The starting design is a nanobody set against a bacterial polymerase beta nucleotidyltransferase domain-containing protein, gripping it with all three CDR loops and part of its framework.

Target: MQIRERDLKILQAIFSRFASVRRVLLFGSRATGTARRASDIDLAVVAPEMSPSEWTELAEQVEESSIIYRIDLVRLDTLPEGTLKEYILREGIPIYQAGES

Starting nanobody: QVQLVESGGGLVQAGGSLRLSCAASGSISGFKYMGWYRQAPGKQRELVAAISRSGRILYADSVKGRFTISRDNAKNTVYLQMNSLKPGDTAVYYCNLFITRRGEQDFYWGQGTQVTVSS

Predicted structure:
């Protein structure tokens, strides 16, 4: 996967502040090895019990981080039925788990 | 408001080709993916192909090597070139736009265009 270790540690620290975050998957070009230098970081968050206000706070902390790349957050547990969710699950690489596996 | 208008469907013999177009209008800044889904009678809608804002492309396994998705950013238009068509590709094809905004996610759908592959 094509993400700097420094950035990964920053993201993991942010996610660990939210007990409602169960899993985070890296997907898109950085997960499949096709990323270009300025590619977005695509993250899918599994947080079925997270409130809307918690989600807003998580997105804000990610935006305010020192990571220089654009980070696109997608909430995986709220995606409609269809194959986009299934494609994320298929190609996604776990980068954070809330201590369960 | 977002509107999606599909065109290019029709009747074609097996082995033939069709090119679908989908023009998006309205406020589409913040889109994550544009793409095509299809639904045959009595079946669930399934993803055919999608292209992200950054140009990342996804295909259903059943269409890889036969279909090509592309996007014209200046026209906010996505295309699906469908080659080597099979009767099993018969379906209503829907254009789709997935938009993420702060704290929210929305799917927008076109009205659909019929593709019928005979033989």
């Amino acid at each position: 996967m094509q993400i700097r270790e420094r950035d990964l540690k920053i993201l993991q620290a942010i996610f660990s502040r939210f007990a409602s975050v169960r899993r985070v998957l890296l997907f898109g070009s950085r997960a499949t090895g096709t990323a270009r230098r300025a590619s977005d970081i695509d993250l899918a968050v599994v947080a079925p019990e997270m409130s809307p206000s918690e989600w807003t706070e998580l997105a804000e902390q990610v935006e305010e981080s020192s990571i220089i790349y654009r980070i696109d957050l997608v909430r995986l547990d709220t995606l409609p039925e269809g194959t986009l969710k299934e494609y994320i699950l298929r190609e996604g690489i776990p980068i954070y788990q809330a201590g369960e596996s | 408001q977002v509107q999606l208008v599909e065109s290019g469907g029709g009747l074609v013999q097996a082995g033939g080709s069709l090119r679908l177009s989908c023009a998006a209008s309205g406020s589409i800044s913040g889109f994550k993916y544009m793409g095509w889904y299809r639904q045959a009678p009595g079946k669930q809608r399934e993803l055919v192909a999608a292209i992200s804002r950054s140009g990342r492309i996804l295909y259903a396994d059943s269409v890889k090597g036969r279909f090509t998705i592309s996007r014209d950013n200046a026209k906010n238009t996505v295309y699906l070139q469908m080659n080597s068509l099979k009767p099993g590709d018969t379906a209503v094809y829907y254009c789709n736009l997935f938009i993420t905004r702060r704290g929210e996610q929305d799917f927008y759908w076109g009205q659909g265009t019929q593709v019928t592959v005979s033989s």

Residues are numbered sequentially along each chain, not by an antibody scheme. Every structure here, and every verdict on whether binding rises, falls or holds, is computed rather than measured.

The binder's Tyr33, Phe98 and Phe107 cover a hydrophobic patch formed by target Val74, Leu79, Pro80 and Leu84, while its Leu58 rests on target Tyr87. Salt bridges join binder Lys32 to target Asp42 and Asp72, binder Arg53 to target Asp40, and binder Arg56 to target Glu91. This design is the current lead until a variant beats it.

True or false: Tyr33→Trp would cost the binder some of its binding. True, binding is predicted to fall. In CDR1, Tyr33 lies against target Leu84, and with tryptophan no reliable pose emerges. The larger ring may not fit this arrangement.

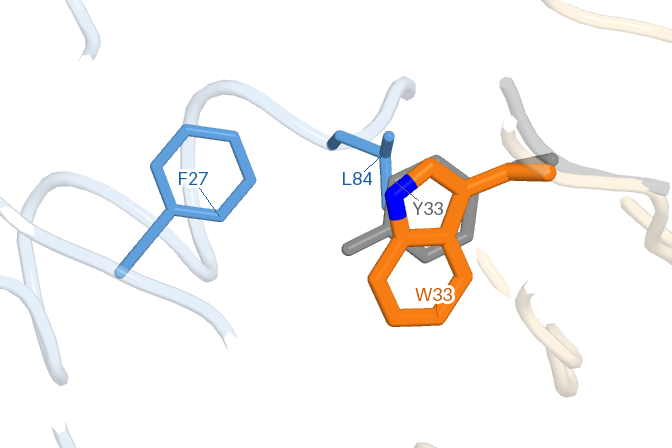
Tyr33→Trp beside target Phe27 and Leu84, with the old side chain gray, the new one orange and target residues blue. Each close-up shows one of several predicted models, with close polar atoms joined by dashes; the description keeps to bonds found in a majority of the models.

Which direction does affinity move with Phe98→Gln? Downward, by prediction. This CDR3 ring touches target Val74, Leu79 and Leu84, and the glutamine variant cannot be placed with confidence. A polar amide is probably a poor partner for those greasy side chains.

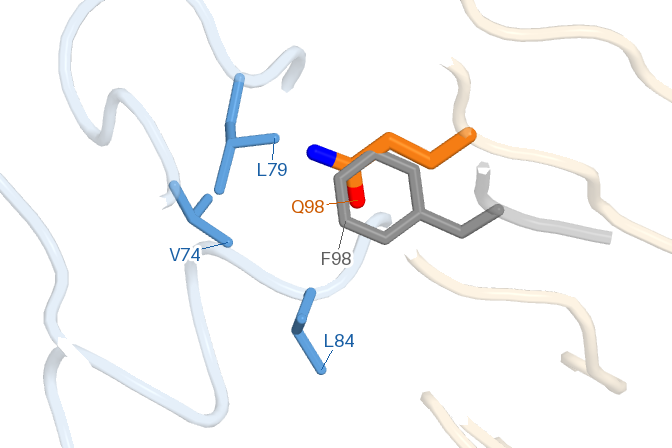
Phe98→Gln with target Val74, Leu79 and Leu84.

Is a colleague right that Tyr33→Lys/Arg56→Val/Gly103→Pro binds more poorly than the current lead? Yes, according to the model, which finds no dependable pose. Lysine brings charge toward target Leu84, valine cannot keep Arg56's bonds to target Thr32 and Glu91, and proline stiffens CDR3 near target Trp55. Any of these could be responsible.

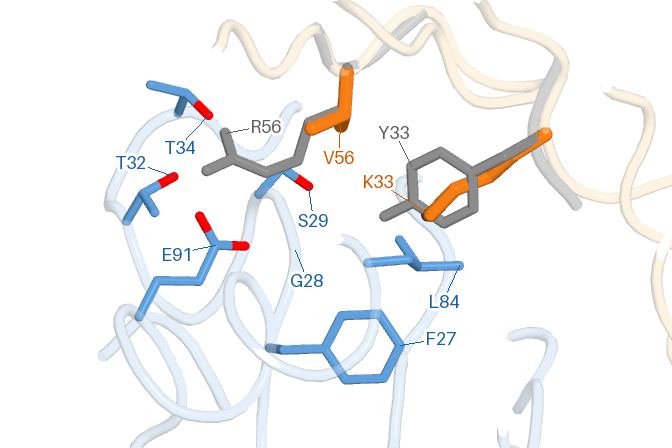
Arg56→Val and Tyr33→Lys laid onto the earlier pose, near target Ser29, Thr32, Leu84 and Glu91.

If Tyr33→Lys/Phe98→Tyr is introduced, does binding go down? Yes, it is predicted to drop. Both original rings touch target Leu84, and the variant's placement is uncertain. Lysine beside a hydrophobic patch is a plausible cause, but the two swaps cannot be separated.

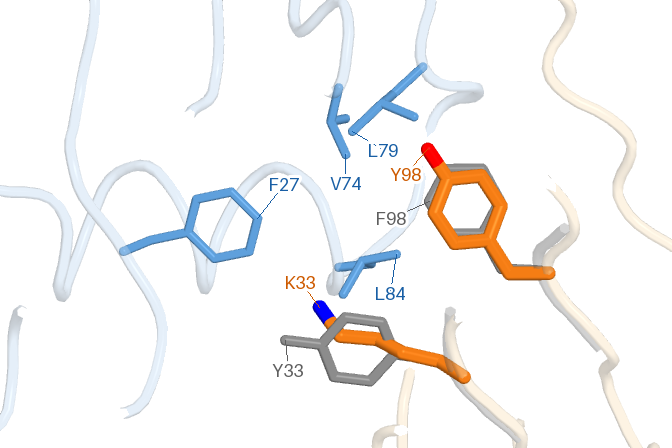
Phe98→Tyr and Tyr33→Lys laid onto the earlier pose, with target Phe27, Val74, Leu79 and Leu84.

Relative to the current lead, is Tyr33→Ile a tighter or a looser binder? Looser, as modelled, with no convincing pose. Isoleucine is hydrophobic enough for target Leu84, so the loss suggests that shape or reach also matters here.

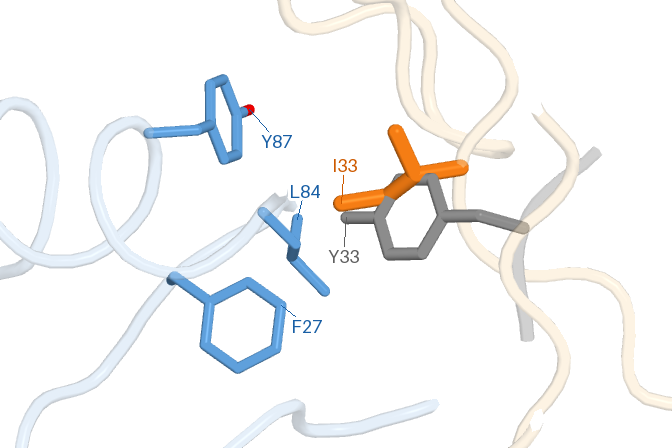
Tyr33→Ile near target Phe27, Leu84 and Tyr87.

Does Leu58→Asn favour binding or disfavour it? The prediction disfavours it. Leu58 in CDR2 leans on target Tyr87, and the asparagine variant finds no settled position. That aromatic ring seems to prefer a nonpolar neighbour.

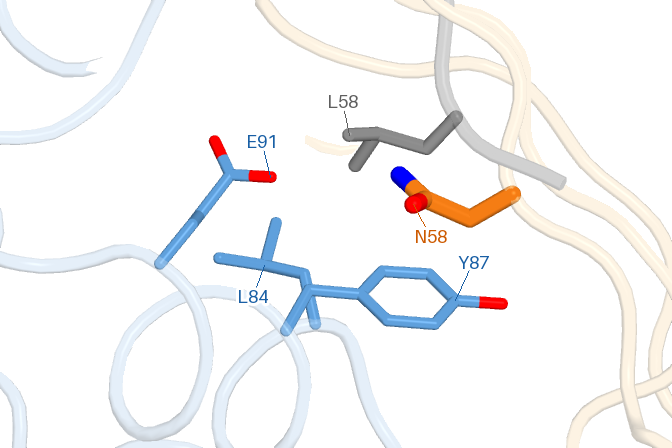
Leu58→Asn near target Leu84, Tyr87 and Glu91.

True or false: Phe98→Met/Thr100→Ile would weaken binding. False; predicted binding is about the same, and the current lead stays. Methionine keeps only target Val74 of the ring's three partners, and isoleucine loses threonine's faint touch on target Leu73 and Val74. Binder Arg56 also loses its salt bridge. The thinner contacts do not explain why the result holds.

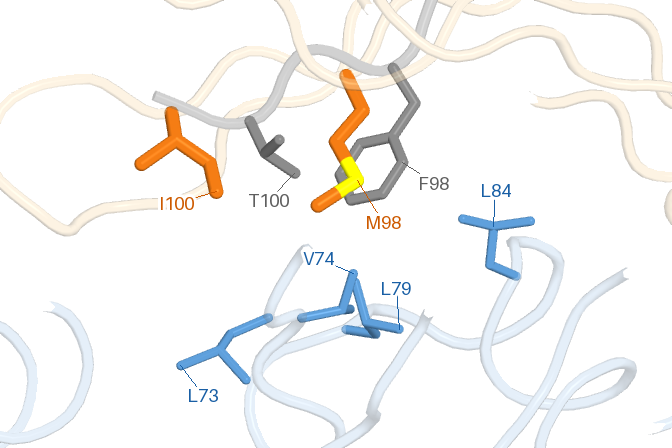
Phe98→Met and Thr100→Ile with target Leu73, Val74, Leu79 and Leu84.

Which way does affinity go with Lys32→Trp/Leu58→Tyr/Phe98→Met? Downward in the calculation, and no trustworthy pose remains. Tryptophan cannot replace lysine's salt bridges to target Asp42 and Asp72, and tyrosine adds bulk by target Tyr87. Since Met98 was tolerated in the previous variant, these two are the likelier suspects.

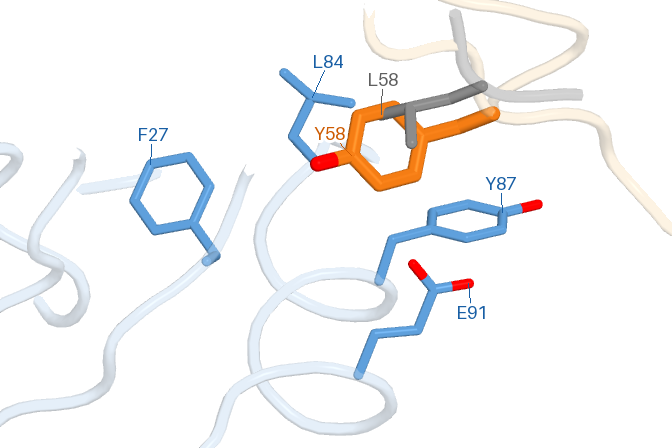
Leu58→Tyr among target Phe27, Leu84, Tyr87 and Glu91.

A colleague expects Tyr33→Val/Phe107→Ser to bind less well; is that so? Yes, the prediction agrees, leaving the binding mode unresolved. Two rings give way to small side chains, probably uncovering target Leu79, Pro80 and Leu84.

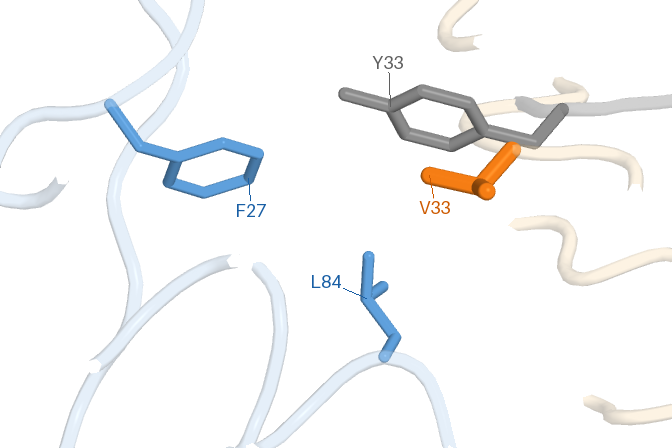
Tyr33→Val beside target Phe27 and Leu84.

So with Arg56→Gln/Phe98→Tyr/Thr100→Asp, does binding go down? No, predicted binding rises greatly, and this becomes the current lead. Tyr98 still packs against target Val74 and Leu79 and adds a hydrogen bond to the backbone of target Arg75. Asp100 hydrogen-bonds to target Trp55, while Gln56 gives up arginine's bonds and only grazes the target.

The whole pose shifts as well. Binder Lys32, Arg45 and Ser54 gain hydrogen bonds to the target's Leu73 backbone, Gly82 backbone and Asp40, respectively, while the salt bridges to target Asp40 and Asp42 disappear. No single swap can claim the gain.

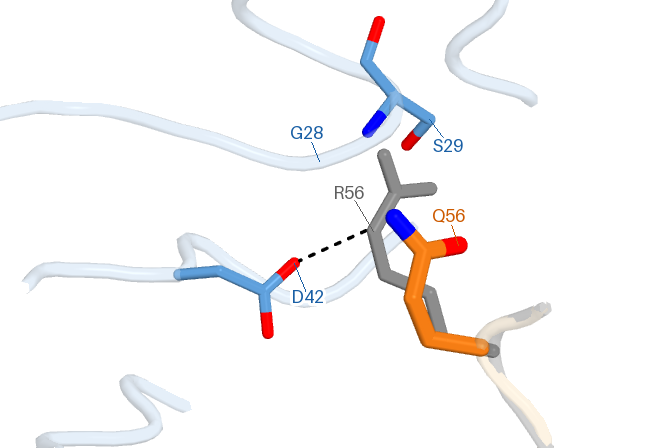
Arg56→Gln near target Gly28, Ser29 and Asp42, with the old binder laid onto the new pose.

Is Tyr98→Leu/Asp100→Ser tighter or looser than this new lead? Far looser, by prediction. Leucine keeps only target Leu79, and serine hardly reaches target Trp55. Both CDR3 hydrogen bonds gained a moment ago are gone, and new ones from binder Tyr33 and Gln105 apparently cannot compensate.

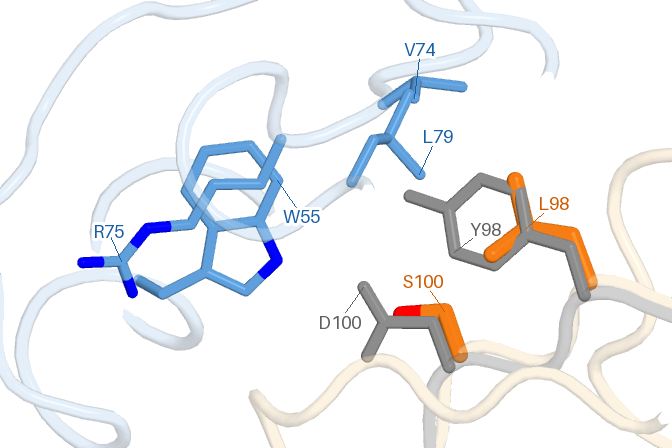
Tyr98→Leu and Asp100→Ser with target Trp55, Val74, Arg75 and Leu79.

Does Glu104→Ile help binding or hinder it? It is predicted to help, and the swap joins the current lead. Both side chains sit against target Pro52 at this CDR3 position, and binder Leu58 even loses touch with target Phe27. With no new contact to explain the gain, one inference is that proline's nonpolar ring suits a hydrocarbon better than a charge.

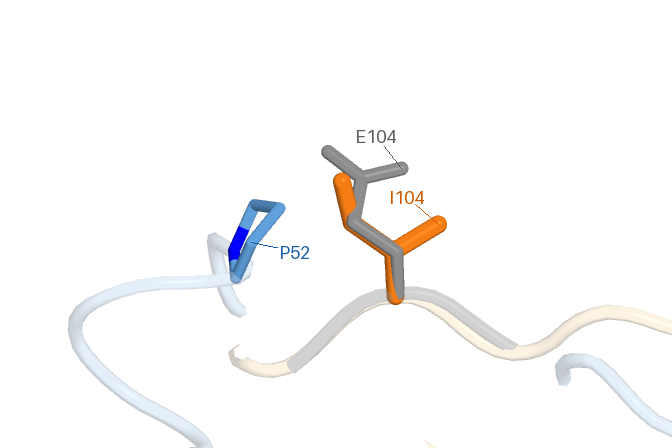
Glu104→Ile against target Pro52.

True or false: Ala50→Tyr/Ser54→Ala/Tyr98→Phe would cost binding. True, the predicted loss is large, and no credible pose survives. The hydroxyls that bond to target Asp40 and the Arg75 backbone both go, while a bulky ring replaces an alanine that just brushes target Leu84. Lost bonds and crowding may both contribute.

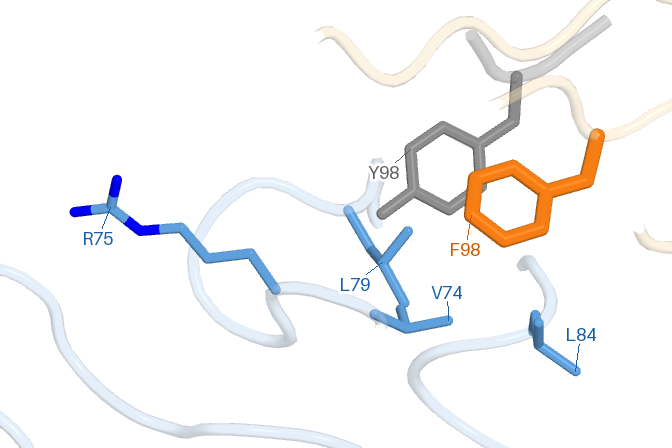
Tyr98→Phe with target Val74, Arg75, Leu79 and Leu84.

Where does affinity move when Tyr33→Trp is made on the current lead? Nowhere much, as modelled, so the swap is not kept. Tryptophan retains tyrosine's packing on target Phe27 and Leu84 and adds a hydrogen bond to target Asp72. The same swap hurt the starting design, so the shifted pose may accommodate it better.

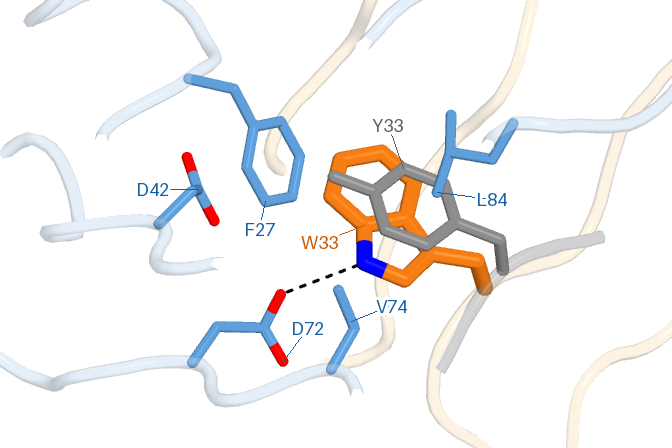
Tyr33→Trp among target Phe27, Asp42, Asp72, Val74 and Leu84.

Is a colleague correct that Tyr33→Phe/Asp100→Ser binds more poorly? Yes, predicted binding is much weaker, with no secure placement. Phenylalanine could still cover target Phe27 and Leu84, but lacks a polar group, and serine removes the carboxylate bonded to target Trp55. Ser100 has now appeared in two large losses, though never alone.

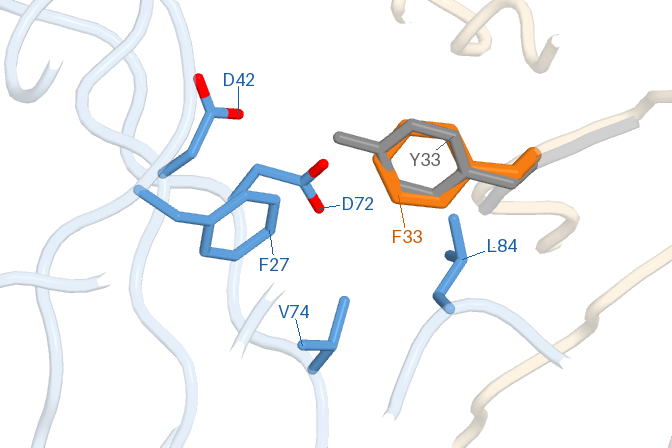
Tyr33→Phe laid onto the earlier pose, near target Phe27, Asp72 and Leu84.

If Arg102→Asp/Gln105→Asn/Phe107→Ile is introduced, does binding fall? Yes, steeply in the model. Position 102 barely meets the target either way. Asn105 keeps the hydrogen bond to target Thr78 and adds one to the Arg75 backbone, while Ile107 trades target Leu79 for Thr83. However, binder Tyr98, Asp100 and Gly103 all lose their hydrogen bonds, suggesting that CDR3 as a whole sits less well.

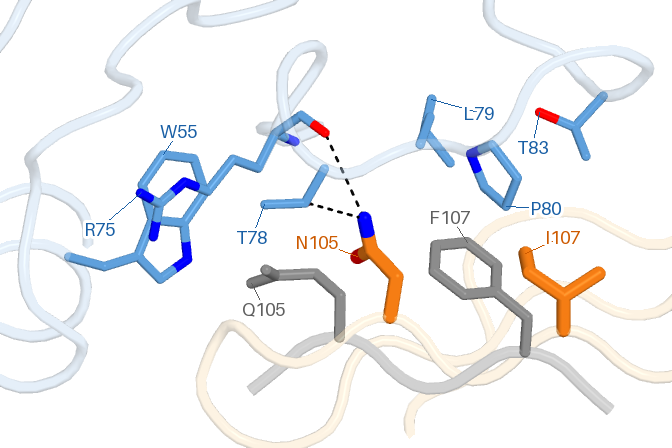
Gln105→Asn and Phe107→Ile with target Arg75, Thr78, Leu79, Pro80 and Thr83.

Against the current lead, is Tyr33→Val/Tyr59→Val/Arg102→Leu tighter or looser? It is computed to be far looser. Valine at 33 keeps target Leu84 but loses Phe27, while positions 59 and 102 remain marginal contacts. Hydrogen bonds from binder Arg45, Ser54 and Gln105 also vanish. The missing ring at 33 is a plausible cause, though not an isolated one.

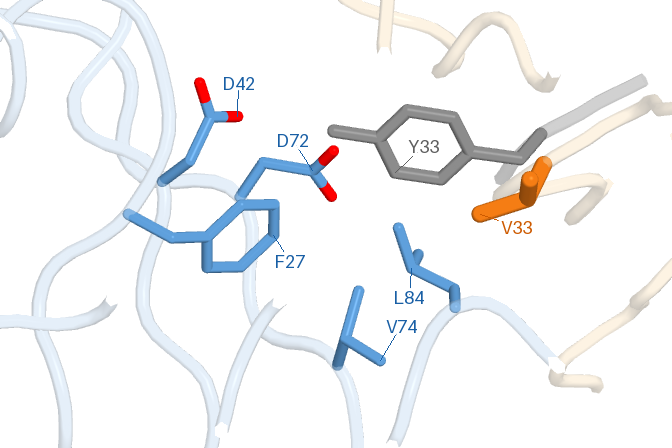
Tyr33→Val near target Phe27, Asp72 and Leu84.

Does Tyr33→Trp/Asp100→Glu favour binding or disfavour it? The prediction favours it, and both swaps enter the current lead. Trp33 again bonds to target Asp72, and the longer Glu100 now packs against target Trp55 as well as hydrogen-bonding to it. Because Trp33 alone made little difference, the gain probably comes from glutamate or from the pairing.

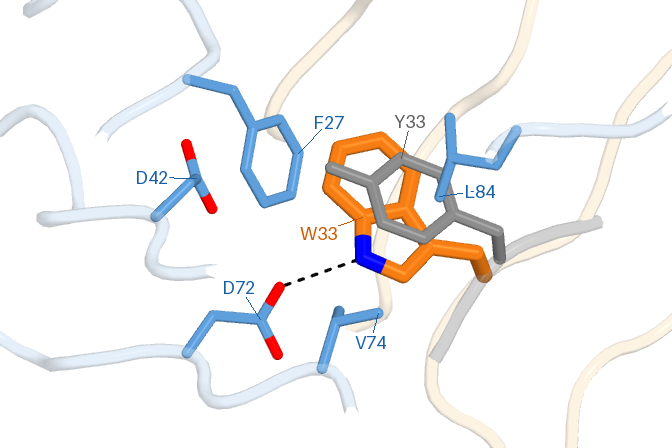
Tyr33→Trp with target Phe27, Asp42, Asp72, Val74 and Leu84.

True or false: Ser54→Gly/Leu58→Phe would reduce binding. True, and by a wide predicted margin. Glycine loses serine's hydrogen bond to target Asp40 and its packing on target Arg70. Phenylalanine adds target Gly28 and Leu84 to leucine's partners, Phe27 and Tyr87, but binder Arg45 loses its bond to target Gly82. Touching more residues need not mean fitting better.

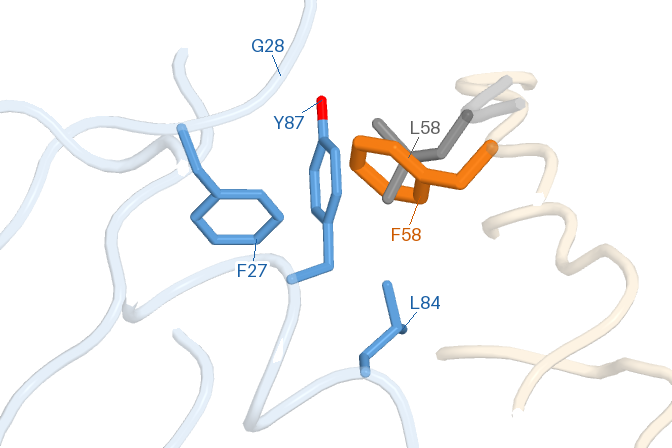
Leu58→Phe among target Phe27, Gly28, Leu84 and Tyr87.

The best design overall carries Tyr33→Trp/Arg56→Gln/Phe98→Tyr/Thr100→Glu/Glu104→Ile. It is predicted to bind far better than the start, through a confidently modelled interface.

Final nanobody: QVQLVESGGGLVQAGGSLRLSCAASGSISGFKWMGWYRQAPGKQRELVAAISRSGQILYADSVKGRFTISRDNAKNTVYLQMNSLKPGDTAVYYCNLYIERRGIQDFYWGQGTQVTVSS

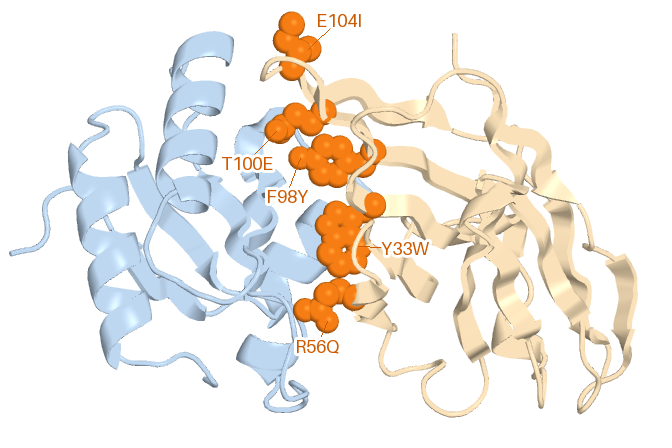
The final complex, with the target pale blue, the binder pale orange and side chains that differ from the start as orange spheres.

For this target, the predictions favour aromatic cover of the hydrophobic patch, with polar groups placed to bond at its edges. That means tryptophan or tyrosine at binder position 33 over target Phe27 and Leu84, tyrosine at 98 over target Val74 and Leu79 and reaching the Arg75 backbone, and phenylalanine at 107 over target Leu79 and Pro80. They also favour an acid at 100, probably glutamate, for target Trp55, isoleucine at 104 for target Pro52, and leucine at 58 for target Tyr87. The best design retains Lys32, Ser54 and Gln105 as polar partners for target Asp72, Asp40 and Thr78, and its Gln56 bonds to target Asp42.

The predictions argue against non-aromatic residues at 33, glutamine at 98 and asparagine at 58. From combined swaps only, they also caution against serine at 100, losing the hydroxyl at 54 or 98, enlarging 58 and shrinking 107.